Nanobody designs against a Bacillaceae cupin domain-containing protein

Target, the cupin domain-containing protein: MAIHVFDIEKDGVMTPIISKDARLIVGPHNGSVTATLNYVTLQPGEQNQPHSHSESEDTIFLLAGKGKAVDFTNGKEYDIEAGCVVHIPVGIKHTIQSTGDVPMVSVGGPCPPDYDLLRLCGMDVSPQAIRGEGRILNG

Starting nanobody binder, numbered sequentially along the chain: QVQLQESGGGLVQAGGSLRLSCAASGSISDKDIMTWYRQAPGKQREWVATMISGGIAFYASSVEGRFTLSRDNAKNTVYLQMNSLKPEDTAVYYCNLDRNGKDYWGQGTQVTVSS

In silico complex, binder last:
Amino acid sequence: MAIHVFDIEKDGVMTPIISKDARLIVGPHNGSVTATLNYVTLQPGEQNQPHSHSESEDTIFLLAGKGKAVDFTNGKEYDIEAGCVVHIPVGIKHTIQSTGDVPMVSVGGPCPPDYDLLRLCGMDVSPQAIRGEGRILNG
Amino acid sequence: QVQLQESGGGLVQAGGSLRLSCAASGSISDKDIMTWYRQAPGKQREWVATMISGGIAFYASSVEGRFTLSRDNAKNTVYLQMNSLKPEDTAVYYCNLDRNGKDYWGQGTQVTVSS
Repeated sequence: MAIHVFDIEKDGVMTPIISKDARLIVGPHNGSVTATLNYVTLQPGEQNQPHSHSESEDTIFLLAGKGKAVDFTNGKEYDIEAGCVVHIPVGIKHTIQSTGDVPMVSVGGPCPPDYDLLRLCGMDVSPQAIRGEGRILNG
Repeated sequence: QVQLQESGGGLVQAGGSLRLSCAASGSISDKDIMTWYRQAPGKQREWVATMISGGIAFYASSVEGRFTLSRDNAKNTVYLQMNSLKPEDTAVYYCNLDRNGKDYWGQGTQVTVSS
């Protein structure tokens, strides 16, 4: 195993199910076991699809723009802007809204990987069965 | 096991109104999260609006002020009142119920807004 260096423009894989402009940079497709990292852009007035991750935490660091994080599970919303980090526990249904006049840019992703979501994006990926069953290959 | 049936779609001129209905085959719990999505041909599915416990509703910015969610618990039905319709609102509208993380979907109802 060695250090991998990825370039967003060269190595980003479009995964446009939750957000139409989401680029998966690190994930199971390129050697990650326990992490994903996406580069996501939401244009002014856009929001991602309401969703939750049943087995993963999602952590999102805002690099630019402003908007809202909406927690549907608990009925709350939070103003967010560049420099904020949004931590979303397992099972919390949410959306991220871009409400400023410049694009909201963020990095983050579910950890461990959300394999069902990645397969819906067309990836042929399988979870590692490190949690007591050995390696599992999905057909 | 929940079955959802959308109705109320159709053809309408720009500026008009429609009310969509989503009827559930059983009781809708206050903890159920009810969502409307829409999908135009060749485009990704788009979130429209979500209703959570207590009748609290959230709207996509593109529809806020024009669309209103409501529910009738006696009929196990959620409504989407769509006013001031625009041609860009043309899509198949889908109802979704999220119960404890499990999604149930209707088959969709077509809304067409002519200019």

All structures here are computer models of binder and target together, and the binding outcomes are predicted from them rather than measured.

Design 1. The binder's F58, in CDR2, packs on target V70 and F72, and its D98, in CDR3, forms a salt bridge with target K93. Is the F58->L, D98->E variant a gain or a loss for binding? Prediction: Seemingly a loss, so the starting design remains the running best. The model cannot place the variant reliably. Leucine lacks the flat ring and glutamate holds the charge farther out, so either replacement could be responsible.

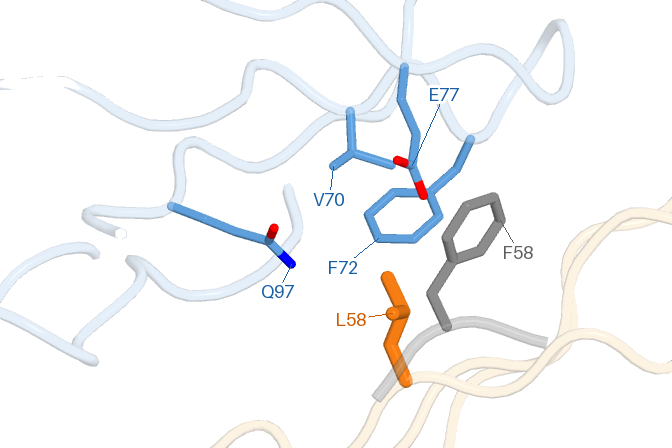
F58->L beside target V70, F72, E77 and Q97, with the old side chain gray, the new one orange and target residues blue. Throughout, dashed lines are the polar contacts of just the one model drawn; a bond that most other predictions lack is treated as absent in the text.

Design 2. The binder's I56 and A57, in CDR2, have no lasting contact with the target. What is the effect of I56->F with A57->T on affinity? Prediction: Affinity decreases, and both replacements are dropped. No dependable pose emerges, and the old contacts do not explain the loss.

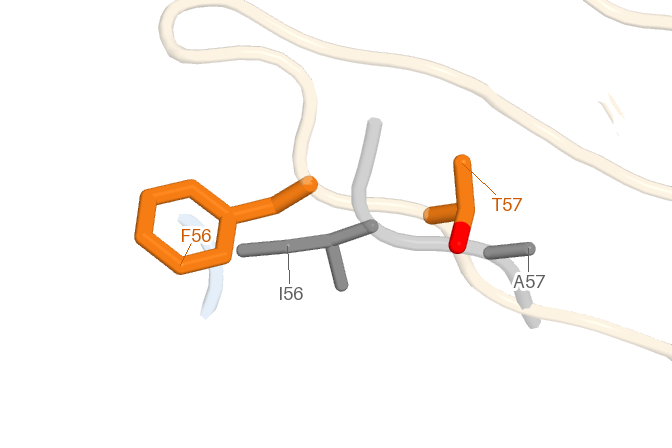
I56->F and A57->T, with no target residue close enough to draw.

Design 3. The binder's N96, in CDR3, only grazes target K93. Does the N96->Y variant bind more tightly than the running best? Prediction: No; binding is weaker, and N96 stays. The variant's placement is uncertain. A bulky tyrosine may crowd the space where K93 meets the binder's D98.

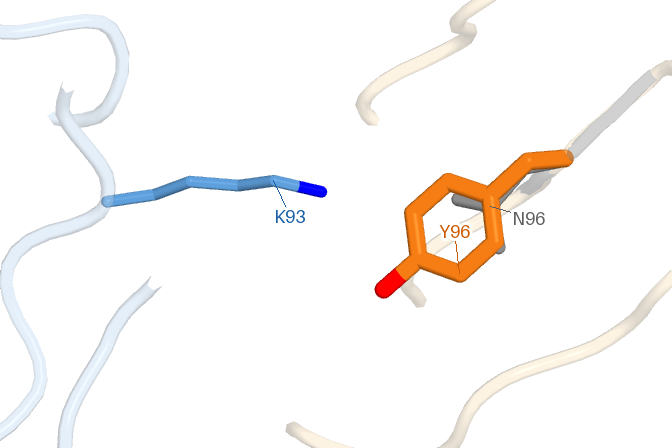
N96->Y near target K93, with the variant laid onto the earlier design's pose.

Design 4. The binder's I33, in CDR1, rests against target K93, while its F58 lies on target V70 and F72. After I33->T and F58->M, does the binder attach better? Prediction: No, it attaches less well, and neither replacement is kept. The model settles on no clear pose. Threonine offers less nonpolar surface to the lysine's carbon chain, and methionine is flexible where the ring is rigid, but their effects cannot be separated.

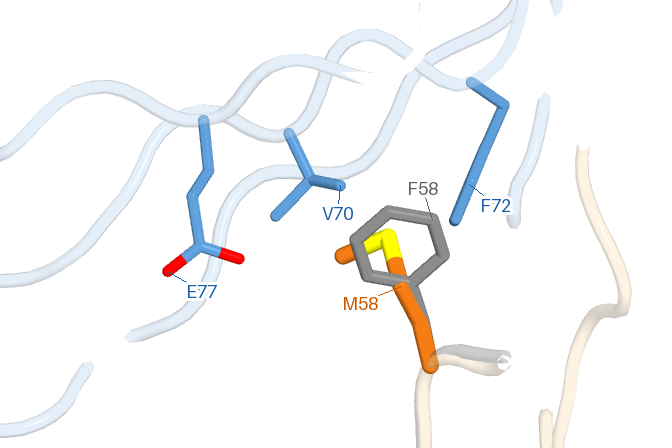
F58->M near target V70, F72 and E77, with the variant laid onto the earlier design's pose.

Design 5. The binder's I33 and D98 both lie against target K93, with D98 also pairing with its charge. Would you call I33->Q with D98->Y a gain or a loss? Prediction: Seemingly a loss, leaving the running best unchanged. There is no trustworthy pose to inspect. Together the replacements take away a hydrophobic neighbor of K93 and its charge partner, and either may matter.

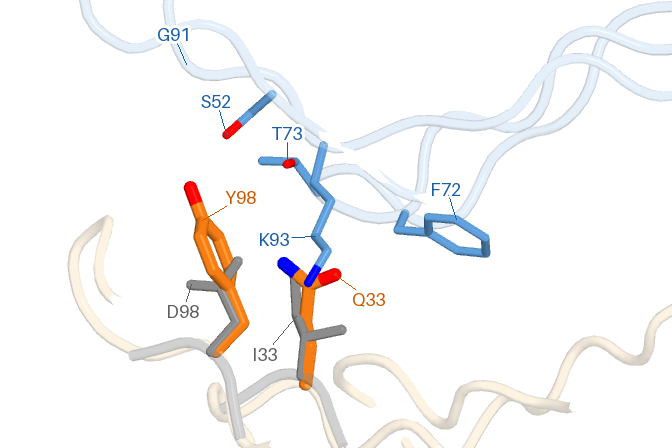
I33->Q and D98->Y near target F72, T73 and K93, with the variant laid onto the earlier design's pose.

Design 6. The binder's D98 makes the salt bridge to target K93. How does D98->G alone affect affinity? Prediction: Affinity decreases, so D98 is retained. The modelled pose is again unreliable, and this time a single replacement is responsible. Glycine can neither pack on the lysine nor balance its charge, which suggests that the aspartate helps anchor the binder.

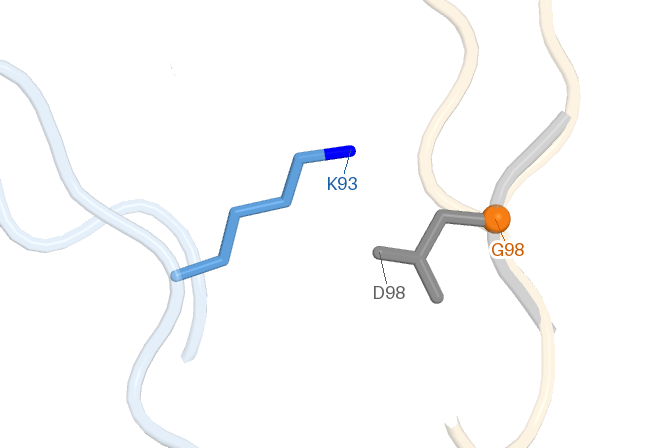
D98->G near target K93, with the variant laid onto the earlier design's pose.

Design 7. The binder's I56 makes no steady contact with the target. Does the I56->K variant bind more tightly than the running best? Prediction: Yes, it binds more tightly and becomes the running best. K56 packs on target G75 and hydrogen-bonds to its backbone. Glycine leaves the backbone accessible, and lysine probably benefits from having both the reach and the hydrogen-bond donor to use it. In this design the binder's F58 also touches target G75 and E77, and its Y59 makes a backbone hydrogen bond to target Q97.

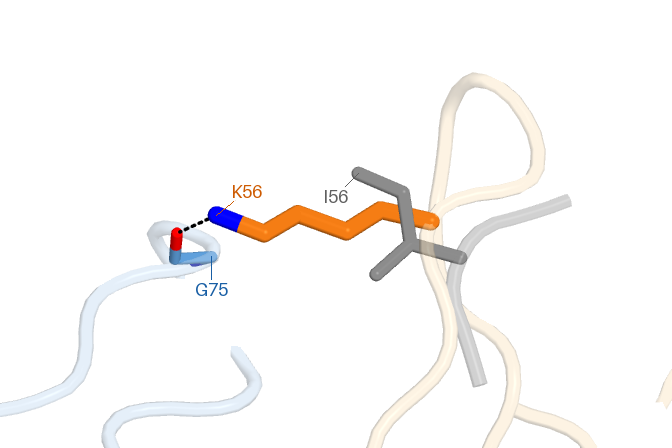
I56->K beside target G75.

Design 8. The binder's F58 now spans target V70, F72, G75 and E77. Does the binder attach better after F58->V? Prediction: No, it attaches less well, and F58 stays. Valine still meets V70 and F72 but loses G75 and E77. The binder's I33 picks up target F72, evidently without making up the difference. A small hydrophobic side chain seems unable to cover this patch as the ring does.

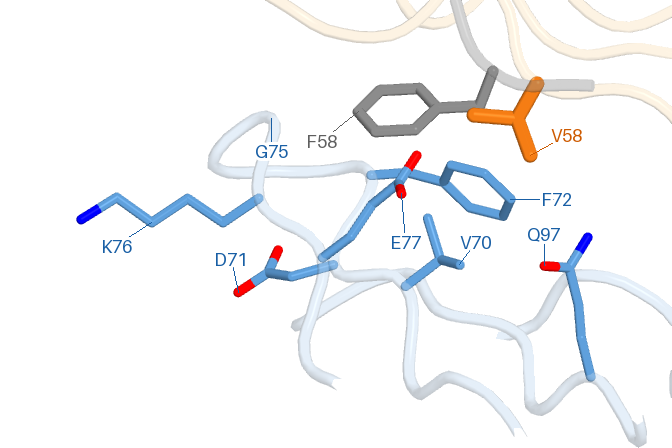
F58->V among target V70, F72, G75, K76 and E77.

Design 9. In CDR2, the binder's T50 sits against target F72, and its Y59 makes the backbone hydrogen bond to target Q97. Is T50->F with Y59->G a gain or a loss? Prediction: Seemingly a large loss, and the pair is discarded. The model finds no convincing pose. Phenylalanine may be too big for the space beside F72, or glycine may loosen the backbone that meets Q97.

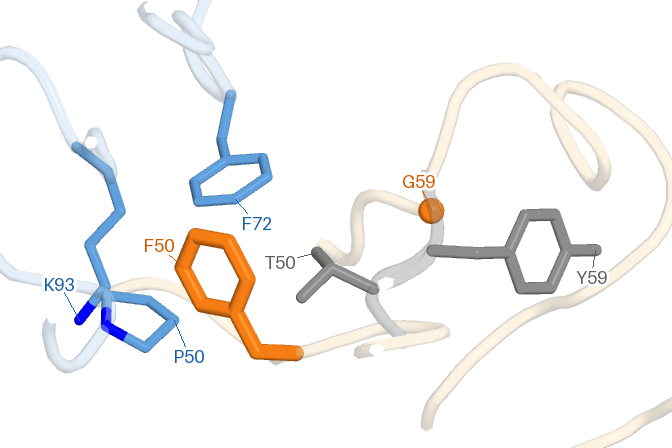
T50->F and Y59->G, shown with target P50, F72 and K93.

Design 10. The binder's K56 hydrogen-bonds to the backbone of target G75, and its F58 covers target V70, F72, G75 and E77. What do K56->L and F58->Q do to affinity? Prediction: Affinity decreases sharply, so design 7 remains the running best. The binder's position becomes uncertain. Leucine's side chain cannot donate a hydrogen bond, and glutamine puts a polar group on a partly hydrophobic patch, so both may contribute.

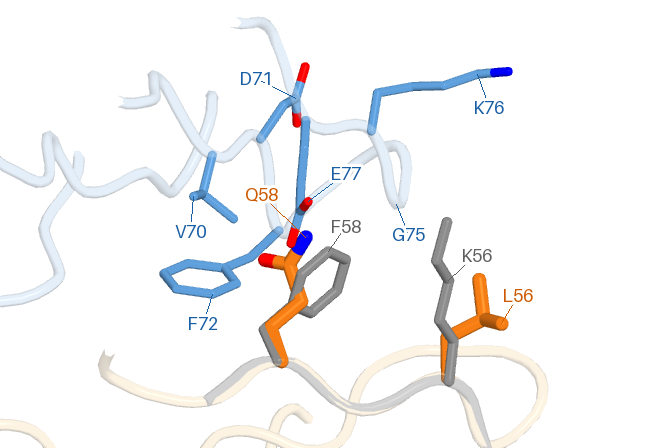
K56->L and F58->Q near target V70, F72, G75 and E77, with the variant laid onto the earlier design's pose.

Design 11. The binder's K102, in CDR3, has no persistent target contact. Does the K102->R variant bind more tightly than the running best? Prediction: No, binding is essentially unchanged, and K102 stays. Arginine finds no steady partner either. Exchanging one positive side chain for another probably matters little when neither engages the target.

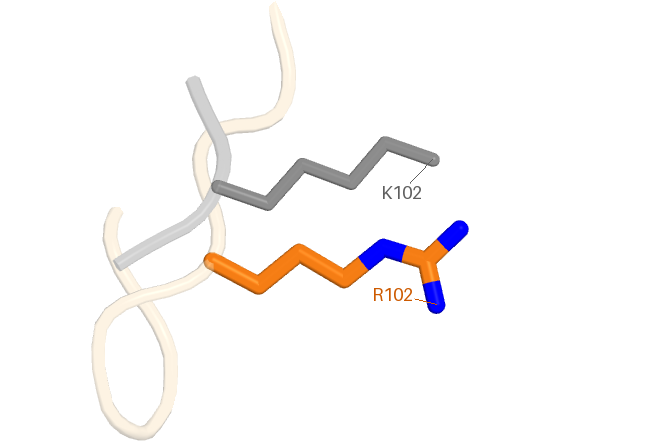
K102->R, with no target residue close enough to draw.

Design 12. The binder's F58 lies across target V70, F72, G75 and E77. After F58->Y, does the binder attach better than before? Prediction: No, about as before, so the running best keeps F58. Tyrosine packs on V70, F72 and E77 and adds a hydrogen bond to E77, while the binder's I33 gains target F72. However, position 58 no longer touches G75, and the binder's Y59 loses its bond to target Q97. These changes may cancel, with the shared ring preserving the main packing.

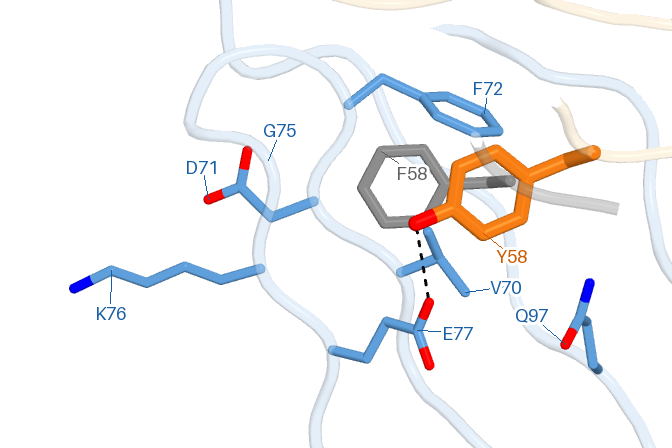
F58->Y among target V70, F72, G75, E77 and Q97.

Design 13. The binder's F58 covers the target patch from V70 to E77, and its N96 just brushes target K93. Is the F58->H, N96->E variant a gain or a loss? Prediction: Seemingly a large loss, and neither replacement is carried forward. No credible pose is found. Histidine's smaller, more polar ring may suit V70 and F72 poorly. Glutamate could in principle attract K93, but it may also repel the binder's D98, and this pair cannot show which replacement does the harm.

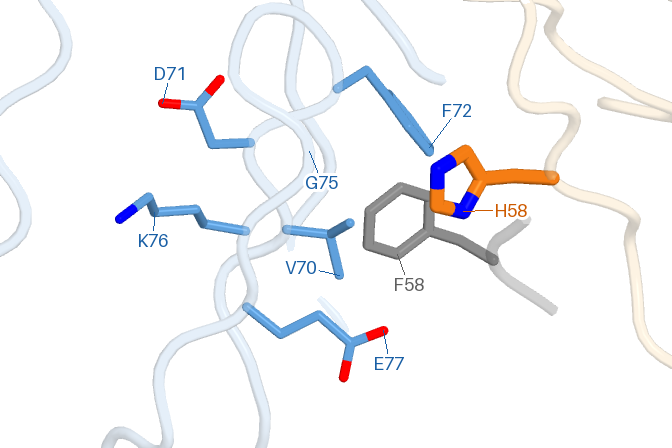
F58->H among target V70, F72, G75, K76 and E77.

Design 14. The binder's I33 packs on target K93, and its I52, in CDR2, packs on target F72. What effect do I33->L and I52->V have on affinity? Prediction: Affinity increases greatly, and this variant, which retains K56, becomes the running best. L33 touches both F72 and K93, V52 touches F72 and G75, and the binder's F58 extends to target K76. Moving a branch at position 33 and trimming a carbon at 52 may let these hydrophobic residues fit more closely around F72. Neither replacement is tested alone, so the credit belongs to the pair.

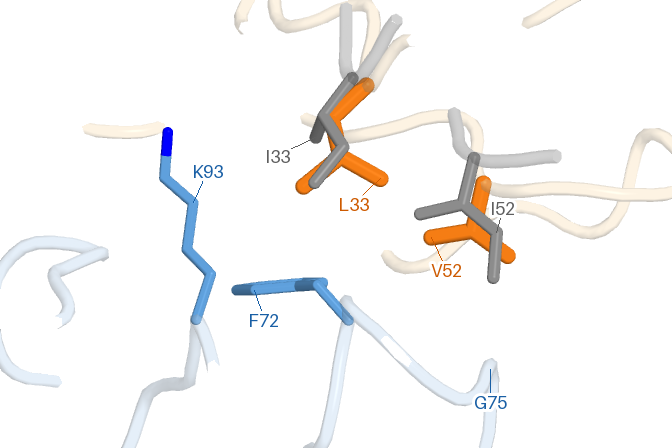
I33->L and I52->V around target F72, G75 and K93.

Design 15. Neither the binder's S29, in CDR1, nor its A57, in CDR2, holds a contact with the target. Does the S29->L, A57->V variant bind more tightly than the running best? Prediction: No, binding is essentially unchanged, and the pair is not adopted. The new side chains also stay clear of the target, so their added hydrophobic surface presumably goes unused. The binder's W47 loses a contact with target T95 at no evident cost.

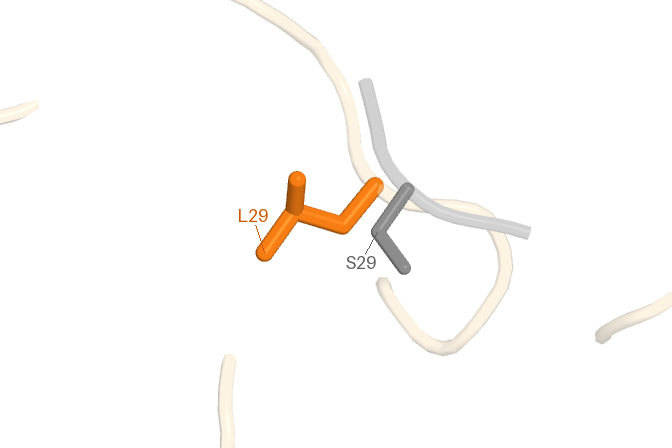
S29->L, with no target residue close enough to draw.

Design 16. The binder's K31, in CDR1, has no stable contact with the target. Does the binder attach better after K31->S? Prediction: No, about as before, and K31 stays. Serine makes no steady contact either, suggesting that the charge here contributes little.

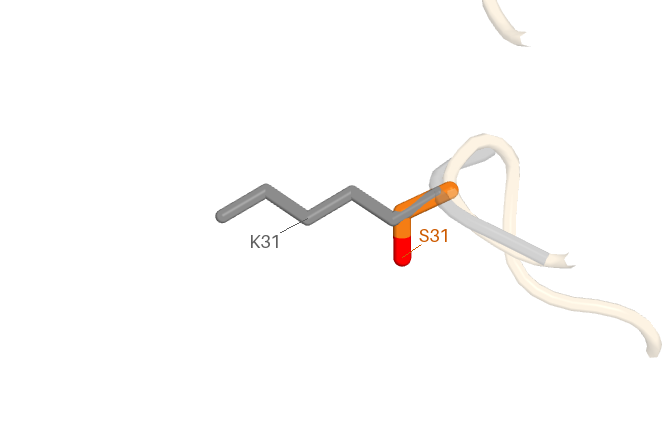
K31->S, with no target residue close enough to draw.

The best design overall is design 14, carrying I33->L, I52->V and I56->K. It is predicted to bind far better than the starting nanobody, and its interface is modelled with confidence.

Final binder: QVQLQESGGGLVQAGGSLRLSCAASGSISDKDLMTWYRQAPGKQREWVATMVSGGKAFYASSVEGRFTLSRDNAKNTVYLQMNSLKPEDTAVYYCNLDRNGKDYWGQGTQVTVSS

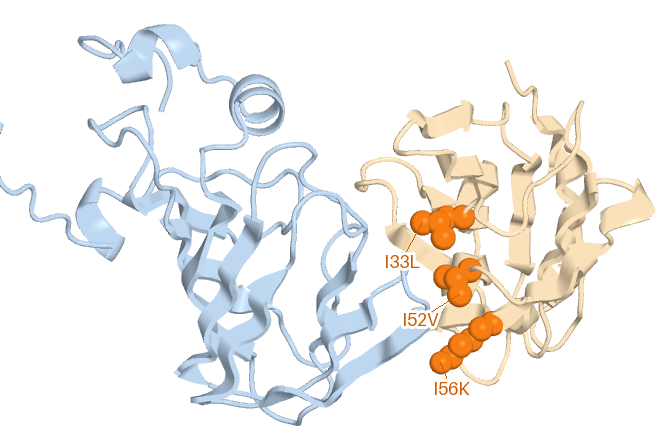
The whole final complex, with the target pale blue, the binder pale orange and the side chains that differ from the start as orange spheres.

Against this target, the predictions favor close, largely hydrophobic packing around target F72, supplied by the binder's L33, W47, T50, V52 and F58. They favor leucine at 33 together with valine at 52, and a broad aromatic ring, phenylalanine or tyrosine, at 58. At the edge of this patch, they favor lysine at 56 to hydrogen-bond to the backbone of target G75. For target K93 they favor aspartate at 98, which the binder's D103 joins in salt-bridging the lysine in the final model.

The binder's framework also contributes, though it is never varied: Y37 and W47 pack on target P50, Q44 hydrogen-bonds to the backbone of target P16, and the R45 backbone bonds to target Q49. The predictions argue against a small side chain at binder position 58, a bulky one at 96 and removing the aspartate at 98. With less certainty, because they appear only in pairs, they also disfavor polar residues at 33, phenylalanine at 50 and glycine at 59. The replacements tried at 29, 31, 57 and 102 bring no predicted benefit.